Fitting a minibinder to an acidic face of a dUTPase

A protein surface crowded with aspartate and glutamate poses a chemical problem. Its carboxylates are well solvated, so a binder must compensate for the water it displaces while fitting the uncharged side chains between them. Here that surface belonged to a dimeric dUTPase of the all-alpha NTP pyrophosphatase (MazG) superfamily, from Clostridium. Every structure, gain, loss and tie described here was computed, and none was measured.

Target sequence: MHIAKLFEIESKSDNKLFIDNSLSEYKIIARKHVQLHIALSDLASETKCYQYWIGKQKKLNADAILDKYIYCLKHIISLGLYNSYNDIDEIEIEPSEYCLSDQFLNLYIDINDLVISPSKDHFITLIEDYLSLGISLGFTEELITDSFSNCKKQLAL

Starting binder, 66 residues: GPNDALFTPEGLRRILAAVESGEIRYDIAGRKEIHRLKNFAKRRKLSPEAQAVFEQILAAYRAISQ

Predicted starting complex, target first:
């Protein structure tokens, strides 16, 4: 996938008017991480993959899953731009060896790794794991790229 | 970068010892440690010695993961 295209699309987003300039840089980064956790959790909620009990058959909302997947991806790309991790041109997406619930667990840890030990290694691991999740959800690279390009939602940060 | 020291033969031997001693176990934390190591390795050119230790880590972890 041409990840550089996603960085370019997001870099043109105008969200400066909504930033609370009274916040320190550390508080802004902390809130970006909280918002990323929320976006990822909203996606996890739509997949129902966390259910470990026997229950009624669940019908998933594919459009809601795609919308929340793309929204979370925009937050990841925005975080990469903010931290200057945007010198990545292309990522080869590999199918995950993990089930969905394990993939979400890995992603929560990937996000926290960036808090505790910020590095390009941790950012690339996060975005690689997140793109692999997209394949597990049944999305193609073309659908992800097109949906990202057409997303109208603005990020406040 | 800050993770390059992990991929010297000495760094990888410490990880292998942790798997063999049971410090790294087949649990959520251990799986994530090994997954993280695999992801970081993709972006590095390992010496032949480091590559051999890296493969030993993966084999040792598979052995305890059943």
């Amino acid at each position: 996938m041409h990840i550089a295209k996603l960085f370019e699309i997001e870099s043109k987003s105008d969200n400066k008017l909504f930033i609370d300039n009274s916040l320190s840089e550390y508080k802004i980064i902390a809130r970006k991480h909280v918002q990323l956790h929320i976006a990822l959790s909203d996606l996890a909620s739509e997949t129902k993959c966390y259910q470990y009990w026997i229950g009624k058959q669940k019908k998933l909302n594919a459009d809601a899953i795609l919308d929340k997947y793309i929204y979370c991806l925009k937050h990841i790309i925005s975080l990469g731009l903010y931290n200057s991790y945007n010198d990545i041109d292309e990522i080869e997406i590999e199918p995950s060896e993990y089930c969905l619930s394990d993939q979400f667990l890995n992603l929560y840890i990937d996000i926290n790794d960036l808090v505790i030990s910020p590095s390009k290694d941790h950012f690339i691991t996060l975005i690689e794991d997140y793109l692999s999740l997209g394949i597990s959800l049944g999305f193609t690279e073309e659908l992800i790229t097109d949906s990202f390009s057409n997303c109208k939602k603005q990020l406040a940060l | 970068g800050p993770n390059d020291a992990l991929f010297t033969p000495e760094g990888l031997r410490r990880i292998l010892a942790a798997v063999e001693s049971g410090e790294i176990r087949y649990d959520i934390a251990g799986r994530k440690e090994i997954h993280r190591l695999k992801n970081f390795a993709k972006r590095r050119k390992l010496s032949p010695e480091a590559q051999a230790v890296f493969e030993q880590i993966l084999a040792a972890y598979r052995a305890i993961s059943q």

The binder met the target mainly through its third helix, which ran from I28 to R43 along the interface. Each trial altered the template, meaning the best design so far. Substituted residues always belong to the binder, and the partners they touch belong to the target.

Trial 1 made F40W in the third helix, where phenylalanine rested against the target's D121 and H122. The calculation disfavored it. Tryptophan kept those contacts and hydrogen-bonded to T125 and the D121 backbone, but the binder's R43 lost its hydrogen bonds to the same partners. The larger ring may have competed with its neighbor.

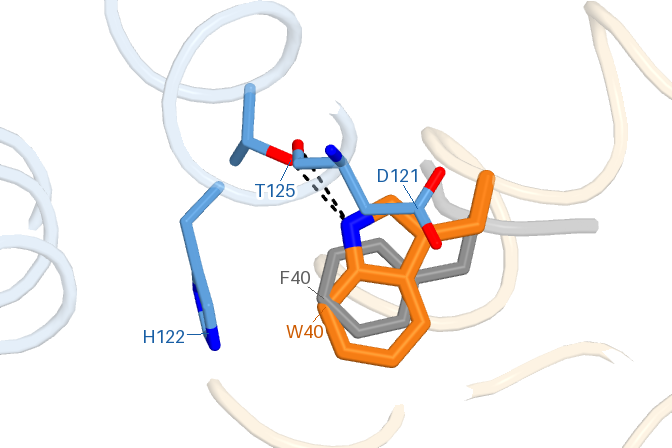
F40W beside the target's D121, H122 and T125, with the old side chain gray, the new one orange and target residues blue. Each close-up shows one of several predicted models, with close polar atoms joined by dashes; the text goes by what most predictions agree on, which may be fewer bonds.

Trial 2 tested R44H in the loop after that helix, where arginine formed a salt bridge with D121. By the model, the variant was far less likely to bind, and it could not be placed reliably. Histidine, shorter and mostly neutral, probably could not sustain the charge pair.

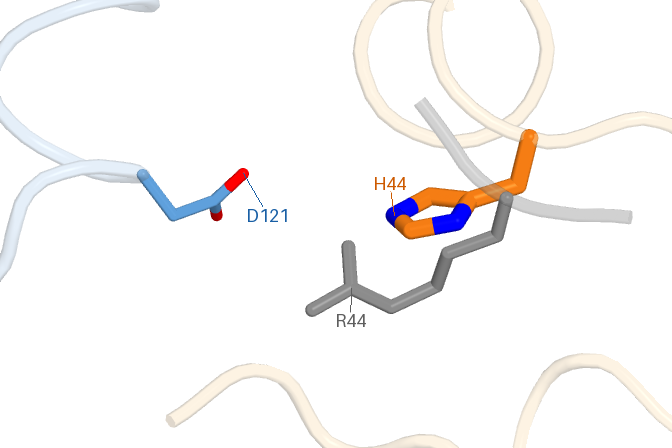
R44H near the target's D121.

Trial 3 tried F40M, replacing the ring that lay against D121 and H122. This was strongly disfavored by the calculation. No dependable binding arrangement emerged, so there were no contacts to explain the result.

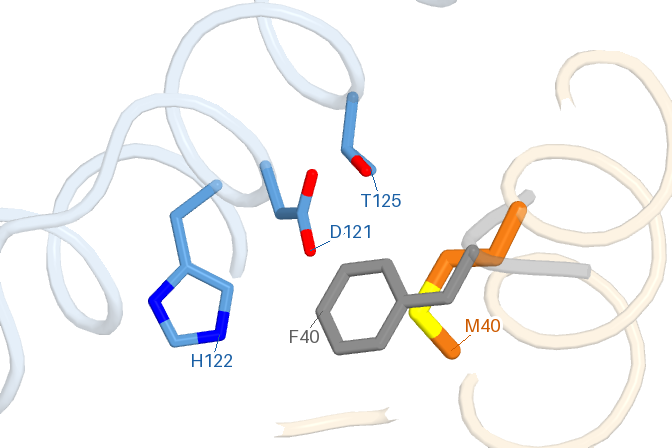
F40M with the target's D121, H122 and T125.

Trial 4 introduced K32H in the third helix, where lysine touched I109 and formed salt bridges with D110 and D129. The calculation favored it, and it became the template. Histidine stayed against I109, added contact with N106, and hydrogen-bonded to N106 and D110. Farther along, the binder's N39 gained hydrogen bonds to T125 and E128, while R43 lost its bond to T125. A compact polar ring seemed to suit this spot well enough to offset the lost charge.

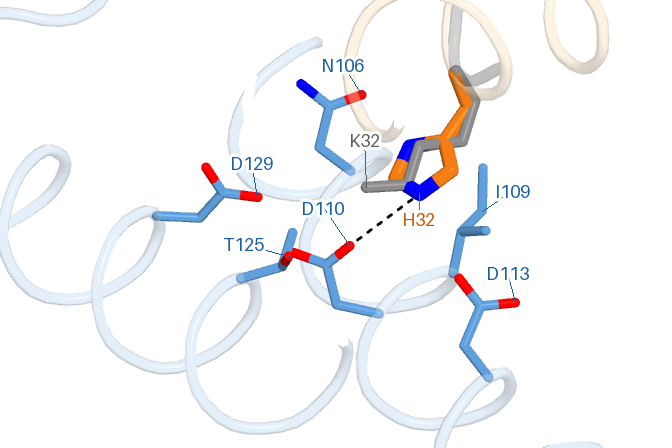
K32H among the target's N106, I109, D110 and D129.

Trial 5 combined R31Q with F40W. R31 had touched Y98 and paired with D102, while F40 lay against D121 and H122. Binding became far less likely, by the model, with no trustworthy placement. Losing the charge at 31 may have hurt, but tryptophan had already been disfavored in the earlier template, and R31Q was not tested alone.

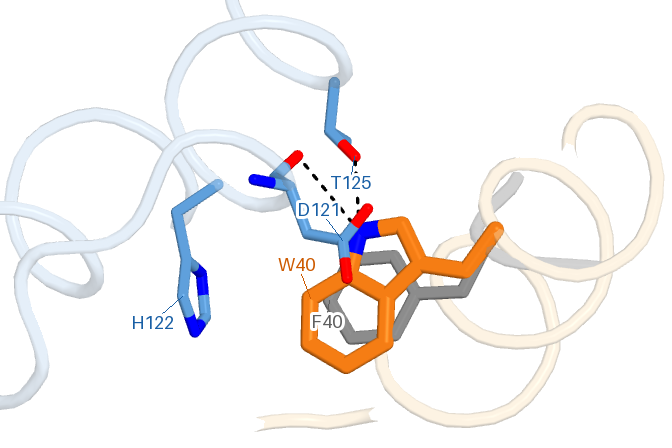
F40W near the target's D121, H122 and T125.

Trial 6 made R43M at the end of the third helix. Arginine there bridged D121 and E128, hydrogen-bonded to the D121 backbone and leaned on I124. The calculation strongly disfavored the change and found no convincing complex. Methionine offers a long nonpolar chain but no charge or hydrogen-bond donor, suggesting that arginine's charged tip mattered.

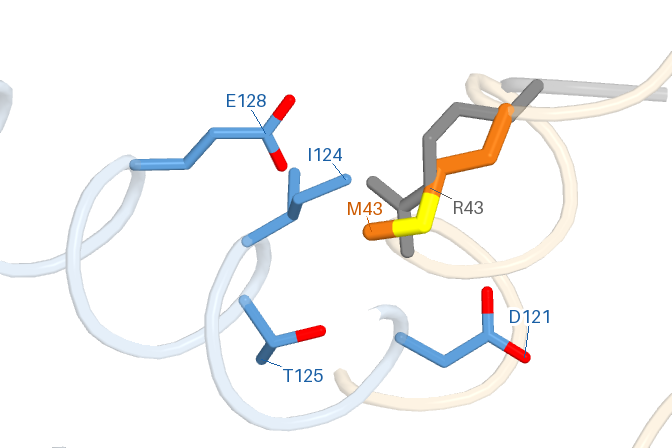
R43M with the target's D121, I124, T125 and E128.

Trial 7 used R44E, reversing the charge of the loop residue paired with D121. This design was much less likely to bind, by the model, and its position was uncertain. Glutamate would be expected to repel D121. Together with the histidine result, this pointed to a need for positive charge here.

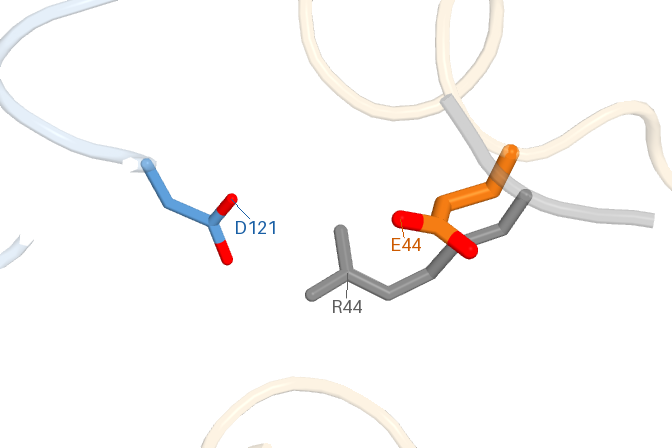
R44E near the target's D121.

Trial 8 tested N39R in the third helix, where asparagine touched T125 and hydrogen-bonded to it and to E128. The calculation strongly favored the substitution, which was carried forward. Arginine lay along T125 and E128, formed salt bridges with E128 and D129, and reached S132 with a hydrogen bond. The binder's R43 regained its bond to T125, although K42 lost its pairing with E128. Length and charge together probably let arginine engage more of this acidic helix.

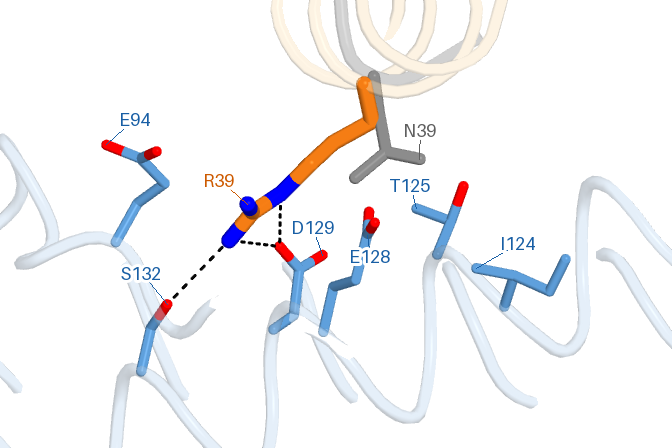
N39R beside the target's T125, E128, D129 and S132.

Trial 9 paired G1S with R36D. The N-terminal glycine had no lasting contact, while R36, in the third helix, formed a salt bridge with D113. The pair was disfavored by the calculation. Serine hydrogen-bonded to D121, but aspartate sat near the like charges of D110 and D113, and the binder's H32 traded its hydrogen bond to D110 for one to D113. Repulsion was a plausible cause, though this trial could not separate the substitutions.

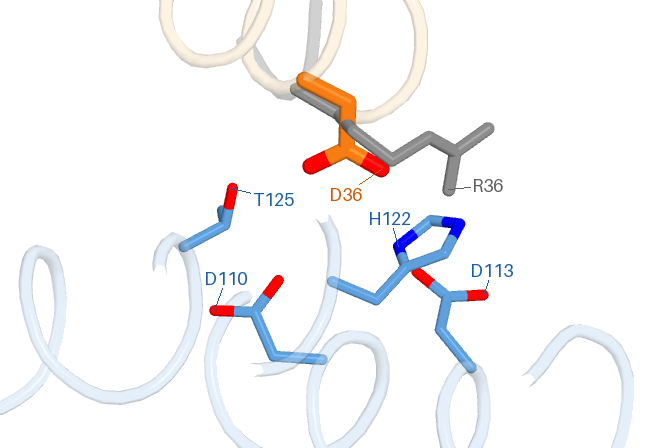
R36D near the target's D110 and D113.

Trial 10 made N3H in the first helix, where asparagine touched D121 and hydrogen-bonded to it and to S119. By the model, binding was about as likely as before, so the template stood. Histidine kept the S119 bond and rested against D121 and H122, perhaps making up for the lost hydrogen bond to D121.

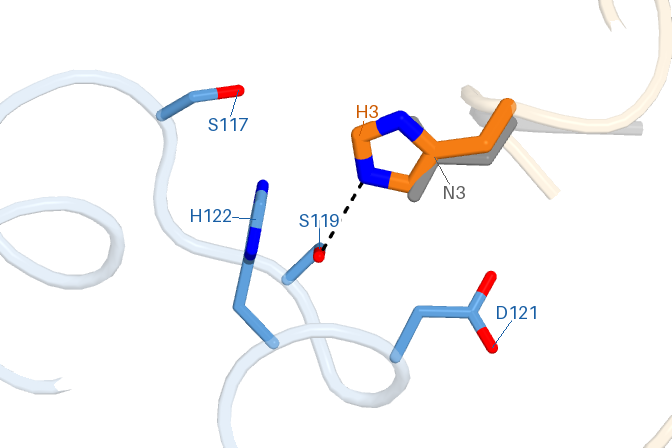
N3H with the target's S119, D121 and H122.

Trial 11 combined I28R and H32E. I28 touched L105, and H32 lay against N106 and I109, hydrogen-bonding to D110 and the N106 backbone. The calculation heavily disfavored the pair and gave no reliable arrangement. Arginine may have suited the nonpolar L105 poorly, and glutamate may have repelled D110, but either could have been responsible.

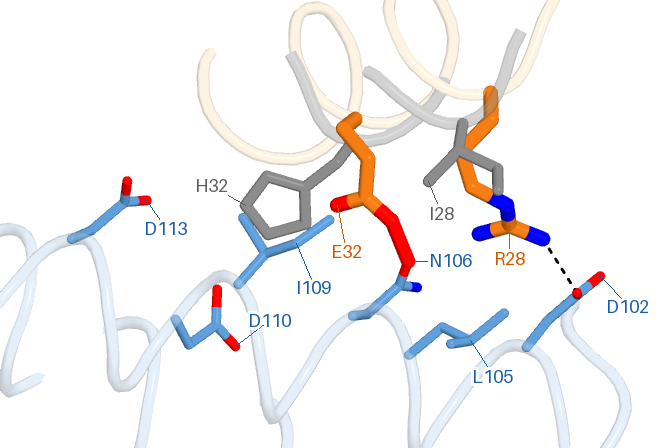
I28R and H32E near the target's L105, N106, I109 and D110.

Trial 12 joined N3H, at the asparagine bonded to S119 and D121, with R36D, at the arginine paired with D113. The calculation was essentially indifferent, and neither was kept. Histidine bonded to S119 and touched D121, while aspartate again sat near D110 and D113. Evidently the model could tolerate that repulsion in some settings, which weakened the simple explanation for trial 9.

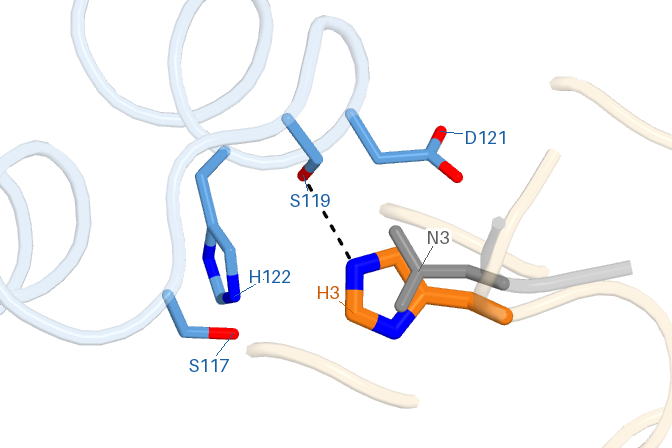
N3H beside the target's S119, D121 and H122.

Trial 13 tested G1S alone, at the terminus that lacked a stable partner. It left the modelled likelihood of binding about unchanged and was not retained. Serine again hydrogen-bonded to D121, apparently to little benefit at a chain end. The loss in trial 9 therefore seemed to involve R36D, at least in that combination.

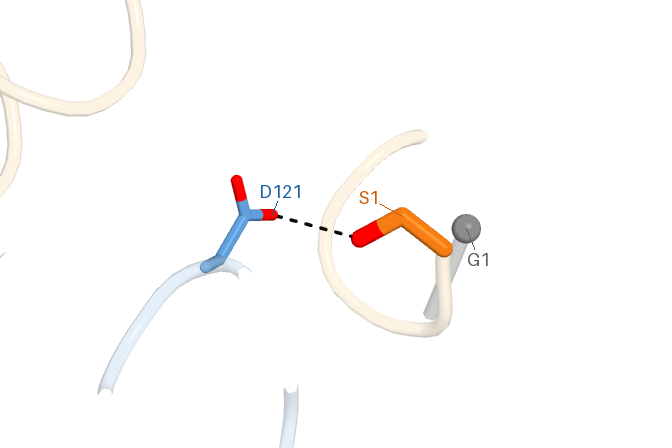
G1S near the target's D121.

Trial 14 made F40P, again replacing the ring against D121 and H122. The model judged the variant far less likely to bind and could not settle on a placement. Proline lacks the backbone NH that a helix uses for hydrogen bonding, so it may have distorted the segment carrying the binder's R39 and R43.

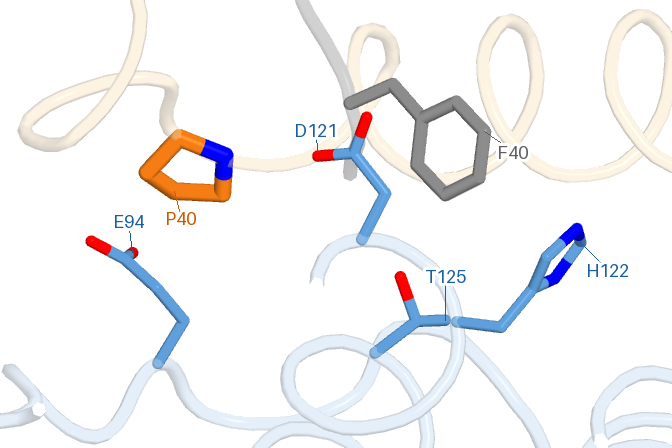
F40P laid onto the template's pose, with the target's D121, H122 and T125.

Trial 15 combined N3H and F40M. N3 was bonded to S119 and D121, and F40 touched D121 and H122. Favored by the calculation, this pair became the template. Histidine bonded to S119 and lay against S119, D121 and H122, while methionine touched only D121. The binder's R39 exchanged its E128 salt bridge for a bond to that residue's backbone. Histidine may have covered H122 as phenylalanine gave it up. However, F40M's poor showing in trial 3 also preceded K32H and N39R, so those substitutions might instead explain why methionine was now accepted.

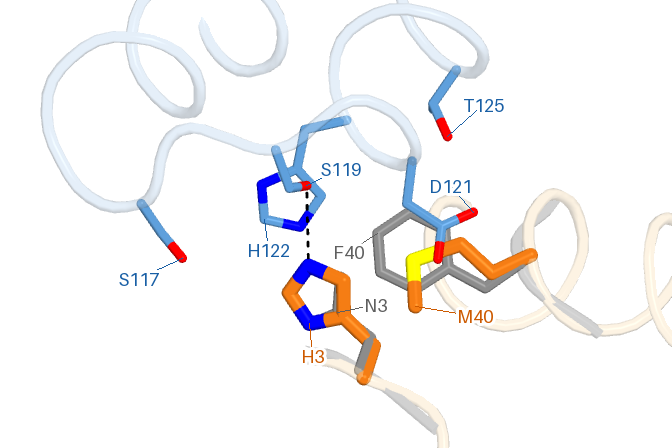
N3H and F40M around the target's S119, D121 and H122.

Trial 16 tested R43Y. Arginine bridged D121 and E128, lay against I124 and E128, and hydrogen-bonded to T125 and the D121 backbone. The calculation strongly disfavored the substitution. Tyrosine still touched I124 and hydrogen-bonded to E128, but lost both the salt bridges and the bonds to D121 and T125. As with methionine, an uncharged side chain seemed unable to replace arginine's polar network.

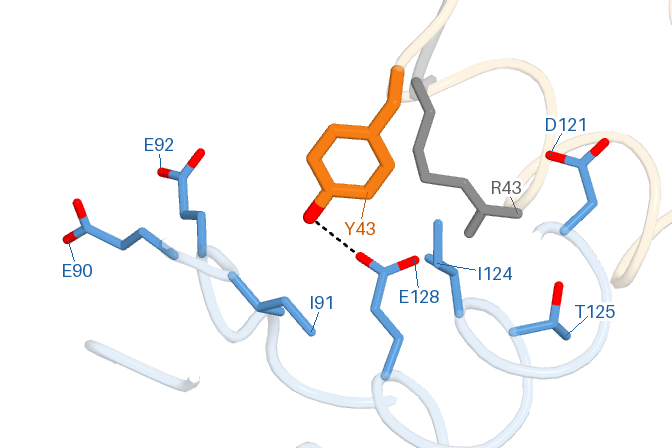
R43Y among the target's D121, I124, T125 and E128.

The best design overall came from trial 15 and carried N3H, K32H, N39R and F40M. By the model, it was far more likely to bind than the starting design, and its interface was predicted with confidence.

Final binder: GPHDALFTPEGLRRILAAVESGEIRYDIAGRHEIHRLKRMAKRRKLSPEAQAVFEQILAAYRAISQ

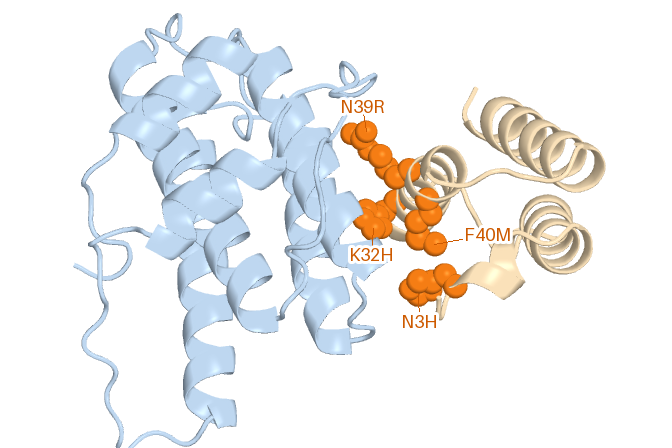
The final complex, with the target pale blue, the binder pale orange and side chains that differ from the start as orange spheres.

Overall, the predictions favored long, positive side chains facing the target's D121, E128 and D129, supplied by arginines at binder positions 39, 43 and 44. At 32 they preferred histidine, fitted against N106, I109 and D110. Histidine at 3 and methionine at 40 were favored as a pair around D121 and H122. The binder's I28 against L105 and R31 against Y98 and D102 looked worth keeping, though neither was changed alone, while H35, K38 and K42 made contacts that went untested. The calculations argued against removing the charge at 43 or 44 and against tryptophan or proline at 40. More tentatively, they also argued against acidic residues at 32 or 36, opposite the target's D110 and D113.